The target is a nitroreductase domain-containing protein from Flavobacteriaceae.

Target sequence: MKEILRLSPSSINSQPWKFTFVSDEATKQKLSEVSWLNTSKVLDSDTIIVFSQIDDISSFEQQIEAELPEGAVNYFKEFIKPQSEAAIKAWFGKQVYLSLGVLLSACAEMGIDATPMEGIEPDNYDKILGLENYKTLAAVAIGYRAEDDKNQPSINPKSRRDFEKVIKTV

Starting minibinder: MSWLAWLVLAEYGGDPKKLRKEARKLYRDYSKYFPKKERKELKRLANSDDPDDVIKALKILRRKGAAKDPKKRKIVKGGEVSDNWV

A model of the two together, with the target as the first chain:
């Protein structure tokens, strides 16, 4: 899972993320206390993967100047950097959620069960994990599916909007 | 090899031997949860030179084998992606 996340694509290869792997029981206990309705998922998990974005735009700019080609850095400076701080950080969040989609797909391919969680307290996750200049967006509980888990398709079929309401072909 | 299969292999250092080693371990531990007629194919997949076959063995052995192990951590949410996460 670590290489899967590290190799996830992002716009201009921006990589405005940090992934924290938590399997320590004492740390999971602390996180569970700030996970709202997801407390049991955190406690019952084998591992929690915490998905965080960079929260300091200057630190991000320093990172890409050191690591990315000049063309990518110029793209950021010309088209992204002039936007508001909120818009820039929303753009970081889009990249982090792209990596979340990659992880979920790879877990399915490997037969590993994964549950995303947004119902957490991000500031308290950041404090417990000692994350500076980052903002936690979501976490994923890793484990195995119980046979009687109501959320599996054989017990509770997926519900979706009608195909024609969400798919347009031109 | 699919992009997802390539990512899975990268998790094992890009080394097919490490990928097969994991699949063989799962087969040793969990083949008992399968009918005897299915074990031969699972063994073939787990030992295959094709990474896609080995990944298929990992998936089957985890979803239908390791998931039944009472020592493995179980979460309430199912499989691929639950519609009920918040």
């Amino acid at each position: 899972m670590k290489e899967i996340l590290r190799l996830s694509p992002s716009s201009i290869n921006s990589q405005p993320w940090k992934f924290t792997f938590v399997s320590d029981e004492a740390t999971k206990q602390k996180l569970s206390e700030v996970s709202w309705l997801n407390t049991s998922k955190v406690l019952d998990s084998d591992t929690i993967i915490v998905f965080s974005q960079i929260d300091d735009i200057s630190s991000f700019e320093q990172q890409i100047e050191a690591e990315l080609p000049e063309g990518a850095v110029n793209y950021f400076k010309e088209f992204i950097k002039p936007q508001s701080e909120a818009a820039i950080k929303a753009w970081f969040g889009k990249q982090v959620y792209l990596s979340l989609g990659v992880l979920l797909s790879a877990c399915a391919e490997m037969g590993i069960d994964a549950t995303p969680m947004e119902g957490i307290e991000p500031d308290n996750y950041d404090k417990i994990l000692g994350l500076e200049n980052y903002k936690t967006l979501a976490a994923v509980a890793i484990g195995y599916r119980a046979e009687d888990d109501k959320n599996q398709p054989s017990i509770n079929p997926k519900s979706r909007r009608d195909f024609e309401k969400v798919i347009k072909t031109v | 090899m699919s992009w997802l299969a390539w990512l899975v292999l990268a998790e094992y250092g890009g080394d097919p031997k490490k990928l097969r080693k994991e699949a063989r371990k799962l087969y040793r531990d969990y083949s008992k949860y399968f009918p005897k007629k299915e074990r031969k194919e699972l063994k073939r997949l787990a030992n295959s030179d094709d990474p896609d076959d080995v990944i298929k063995a990992l998936k089957i052995l985890r979803r239908k084998g390791a998931a039944k192990d009472p020592k493995k951590r179980k979460i309430v949410k199912g499989g691929e992606v639950s519609d009920n996460w918040v």

Every structure and binding outcome here is computed, and none has been measured.

How does the I75N+K77S variant bind compared with the starting design? In the binder's long C-terminal loop, I75 rests against target D44 and S45, and K77 against target T115.

Result: It is predicted to bind about as well, so the start remains the working design. N75 hydrogen-bonds to target S40 and D44 and keeps a backbone bond to Y144, while S77 bonds to target D149 and N151. Polar contacts may simply be standing in for packing.

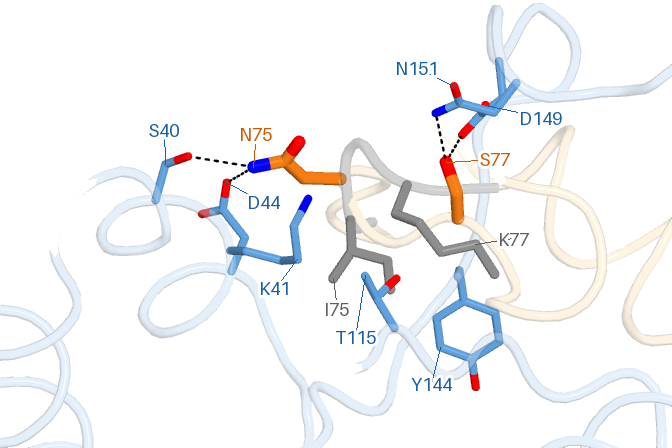
I75N+K77S, with old side chains gray, new ones orange, and target residues including S40, D44, D149 and N151 blue. Each close-up shows one of several predicted models, with close polar atoms joined by dashes; the text goes by what most predictions agree on, which may be fewer bonds.

Does L4T+E11D weaken or strengthen the association? In the binder's first helix, L4 touches target S105, and E11 hydrogen-bonds to the target backbone from M1 through I4.

Result: It weakens the predicted association, and both edits are dropped. T4 touches target E109 instead, and D11 loses the bond to target I4. The shorter aspartate may lack the reach, though either edit could be responsible.

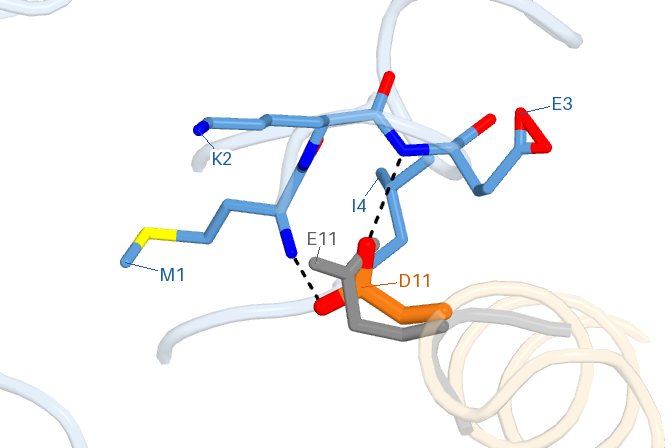
E11D beside target M1, K2, E3 and I4.

Is the W6I+G78W variant predicted to bind more strongly? Binder W6, in helix 1, lies against target L7, while the loop's G78 bonds through its backbone to target D149.

Result: No, it is predicted to bind far more weakly and is set aside. No reliable pose emerges, so its contacts are unknown. Tryptophan may be too bulky for position 78, but losing the ring at position 6 could also matter.

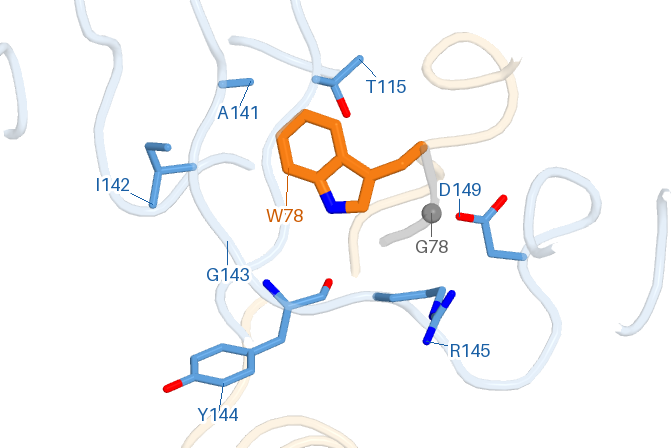
G78W laid onto the earlier design's pose, near target T115, Y144, R145 and D149.

How does P35S+D52E change affinity? Binder P35 sits in a loop and D52 in helix 4, and neither has lasting contact with the target.

Result: It raises predicted affinity, and this becomes the working design. Neither new residue settles against the target, so the contacts do not explain the gain.

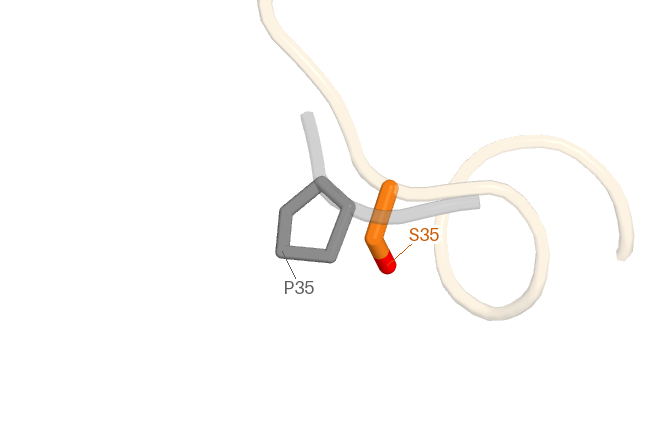
P35S, with no target residue close enough to draw.

How does the L4M+K59F variant bind compared with the working design? Binder L4 touches target S105, and K59, in helix 4, touches target G111.

Result: Its modelled binding is far weaker, and it is not kept. M4 extends to target A106 and E109, and F59 adds target M110. These extra contacts do not account for the loss, but they show that touching more of the target is no guarantee of improvement.

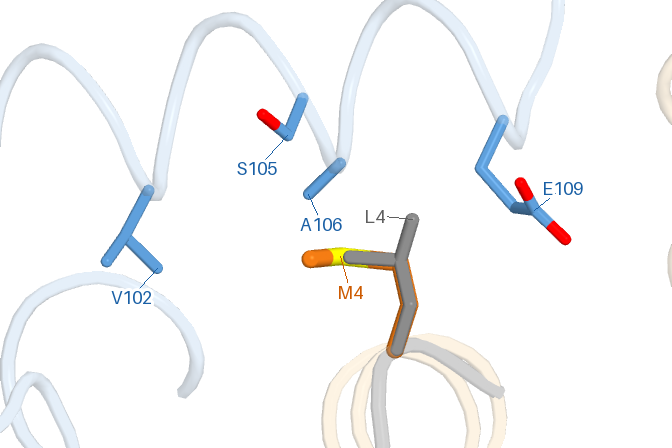
L4M beside target V102, S105, A106 and E109.

Does L7I+R73F weaken or strengthen the association? Binder L7, in helix 1, grazes target I4, L7 and V102. The loop's R73 forms a salt bridge with target E25 and hydrogen-bonds to the backbone of target L43.

Result: It greatly weakens the predicted association, so the working design stands. I7 touches target I4, and F73 touches only target Y144. Phenylalanine has neither arginine's charge nor its hydrogen-bond donors, a plausible cause, although L7I may contribute.

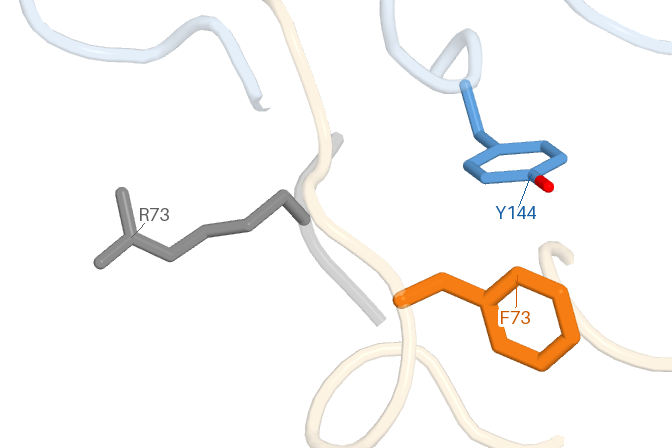
R73F beside target Y144, with the old binder laid onto the new pose.

Is the R62W+K72F variant predicted to bind more strongly? In helix 4, binder R62 hydrogen-bonds to the backbone of target M110 and lies against G111, I112 and Y144. The loop's K72 also touches target Y144.

Result: No, predicted binding is far weaker, and both edits are discarded. The binder cannot be placed with confidence. Tryptophan may be unable to reproduce arginine's bond, or the rigid rings may not fit where flexible side chains do.

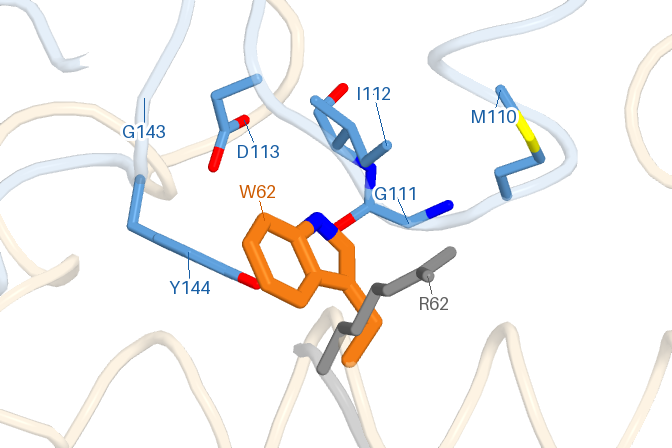
R62W laid onto the earlier design's pose, near target M110, G111, I112 and Y144.

How does I75W+W85Q change affinity? Binder I75 now touches target S45, D113 and G143, with backbone bonds to Y144 and A146. Near the binder's end, W85 rests on target P116 and E118.

Result: It lowers computed affinity and is not carried forward. The pose shifts, with W75 spreading along target A141 to R145 and losing the A146 bond, while Q85 only brushes target E118. Lost aromatic packing at 85 or added bulk at 75 could be the cause.

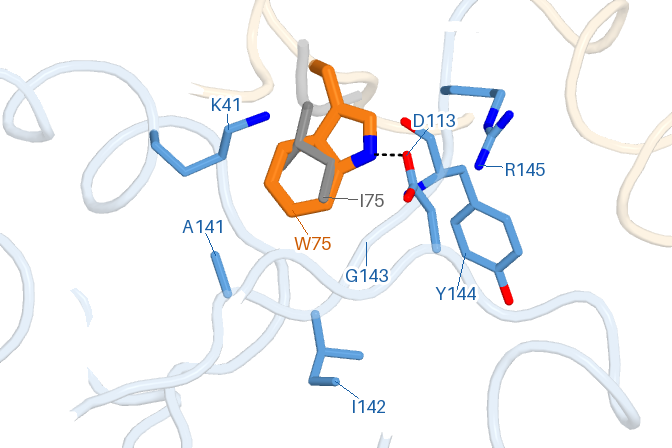
I75W near target K41, D113 and A141 through R145.

How does the W3Y+G78D variant bind compared with the working design? Binder W3, in helix 1, touches target V102, and G78 makes only glancing contact with target T115 and D149.

Result: It is predicted to bind far more tightly and becomes the working design, retaining P35S+D52E. Y3 skims target L7, S8 and P9, and D78 hydrogen-bonds to target N151. A small polar side chain may suit this polar patch better than the earlier tryptophan, though the edits' effects cannot be separated.

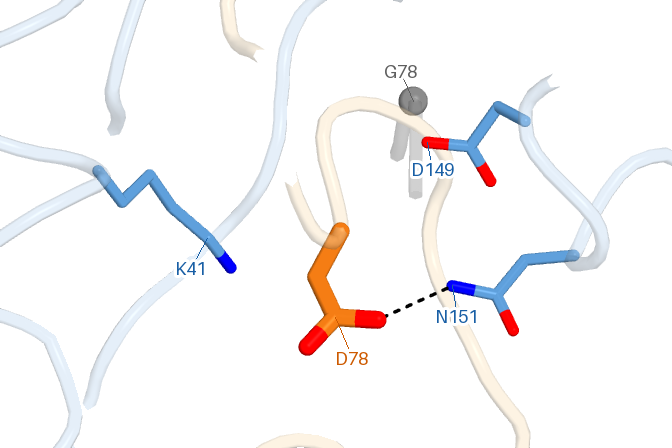
G78D near target K41, D149 and N151, with the old binder laid onto the new pose.

Does I55S+R73H weaken or strengthen the association? Binder I55, in helix 4, touches target E109. Binder R73 pairs with target E25 and bonds to the target backbone at L43 and D44.

Result: It sharply weakens the modelled association, and neither edit stays. S55 still touches target E109, but H73 meets only target Y144. As with phenylalanine, the missing reach and charge of arginine are a likely factor.

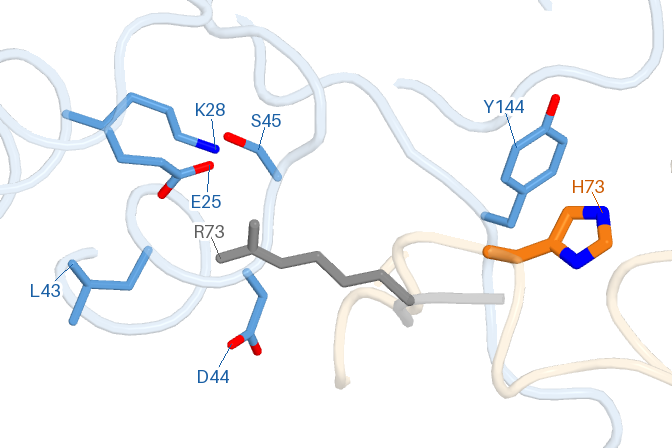
R73H with target E25, K28, L43, D44, S45 and Y144.

Is the A10L+D83N variant predicted to bind more strongly? Binder A10, in helix 1, grazes target E3 and L7. The loop's D83 touches target K158, bonds to the S159 backbone and forms a salt bridge with R160.

Result: No, it is expected to bind far more weakly and is dropped. The pose moves, L10 rests on target L7, and N83 finds no steady partner. Asparagine is nearly aspartate's size but neutral, which suggests the charge matters.

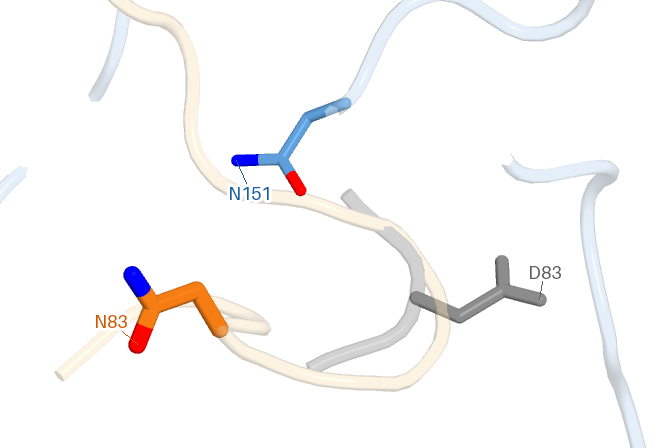
D83N with target N151, the old binder laid onto the new pose.

How does A67L+D83S change affinity? Binder A67, in helix 4, sits against target Y144, and D83 engages target K158 through R160.

Result: It lowers predicted affinity steeply, leaving the working design unchanged. L67 only skims target Y144, R145 and E147, and S83 has no stable contact. The lost salt bridge is again a suspect, though leucine may also fit poorly.

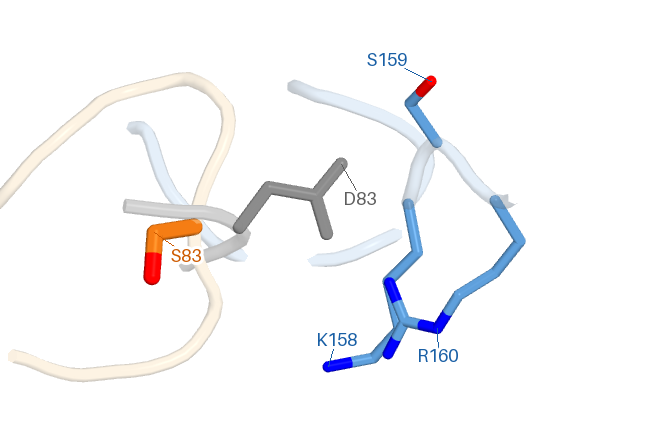
D83S beside target K158, S159 and R160.

How does the V8L+K59L variant bind compared with the working design? Binder V8, in helix 1, and K59 both touch target M110, and K59 also meets target G111.

Result: Its computed binding is far weaker, and it is set aside. There is no dependable pose to inspect. Leucine at 8 might crowd target M110, or position 59 may prefer lysine to a hydrophobic residue, which would also fit the K59F design.

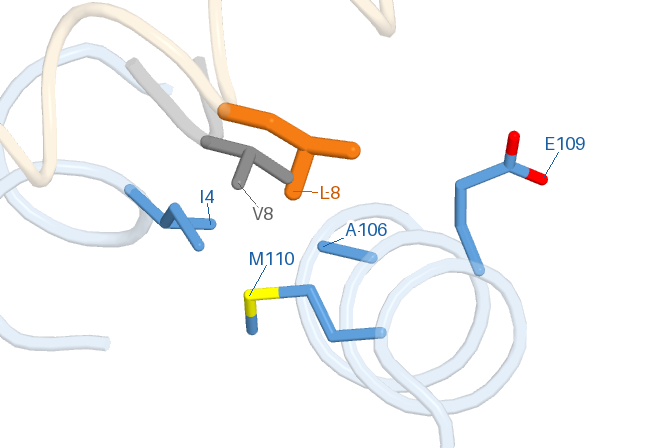
V8L near target I4, A106, E109 and M110.

Does L4Y+D83E weaken or strengthen the association? Binder L4 lies against target S105 and A106, while D83 pairs with target R160.

Result: It greatly weakens the predicted association and is not kept. Y4 adds target V102 and E109. E83 keeps the bond to target S159 but loses the salt bridge despite its charge, so side-chain length may matter too. The tyrosine could share the blame.

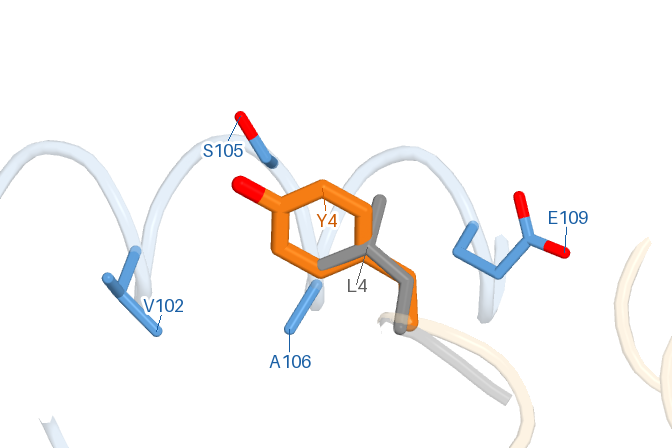
L4Y beside target V102, S105, A106 and E109.

Is the A66D+E80K variant predicted to bind more strongly? Binder A66, in helix 4, touches target Y144. The loop's E80, though close to the target's acidic D113, forms a salt bridge with target R145 and bonds through its backbone to D149 and N151.

Result: No, predicted binding is far weaker, and both edits are dropped. D66 still touches target Y144, but K80 has no lasting contact. Reversing the charge probably turns attraction to target R145 into repulsion, although A66D may add to the loss.

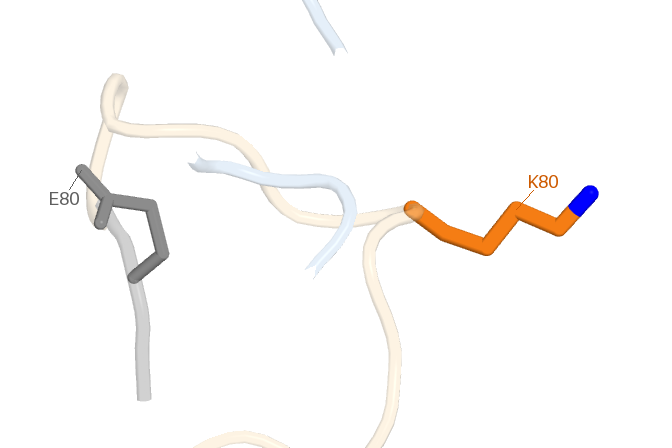
E80K, with the old binder laid onto the new pose and no target residue close enough to draw.

The best design overall carries W3Y+P35S+D52E+G78D. It has a confidently modelled interface and is predicted to bind far better than the start.

Final sequence: MSYLAWLVLAEYGGDPKKLRKEARKLYRDYSKYFSKKERKELKRLANSDDPEDVIKALKILRRKGAAKDPKKRKIVKDGEVSDNWV

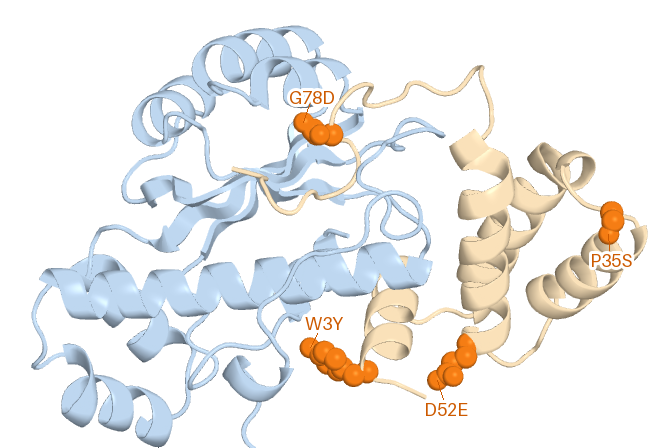
The final complex, with the target pale blue, the binder pale orange and side chains that differ from the start as orange spheres.

Against this target, the predictions favor two binder helices for packing and a long loop with well-placed charges. In helix 1, L4, W6, L7 and V8 offer hydrophobic surfaces to target I4, L7, S105, A106 and M110, while binder E11 bonds to the start of the target chain. In helix 4, R62 bonds to the target M110 backbone, R63 pairs with target D113, and the small A66 and A67 sit against target Y144.

In the binder's loop, the predictions favor arginine at 73 for target E25, glutamate at 80 for target R145, aspartate at 83 for target R160, and tryptophan at 85 against target P116. Aspartate at 78, bonding to target N151, is favored together with tyrosine at 3. Position 75 accepts isoleucine or, alongside K77S, asparagine.

Because every design changes two residues, lessons about single positions remain inferences. With that caution, the predictions argue against altering the charge or length of binder R73 and D83, reversing the charge at 80, replacing L4, making 59 hydrophobic, or putting large rings at 62, 72, 75 and 78.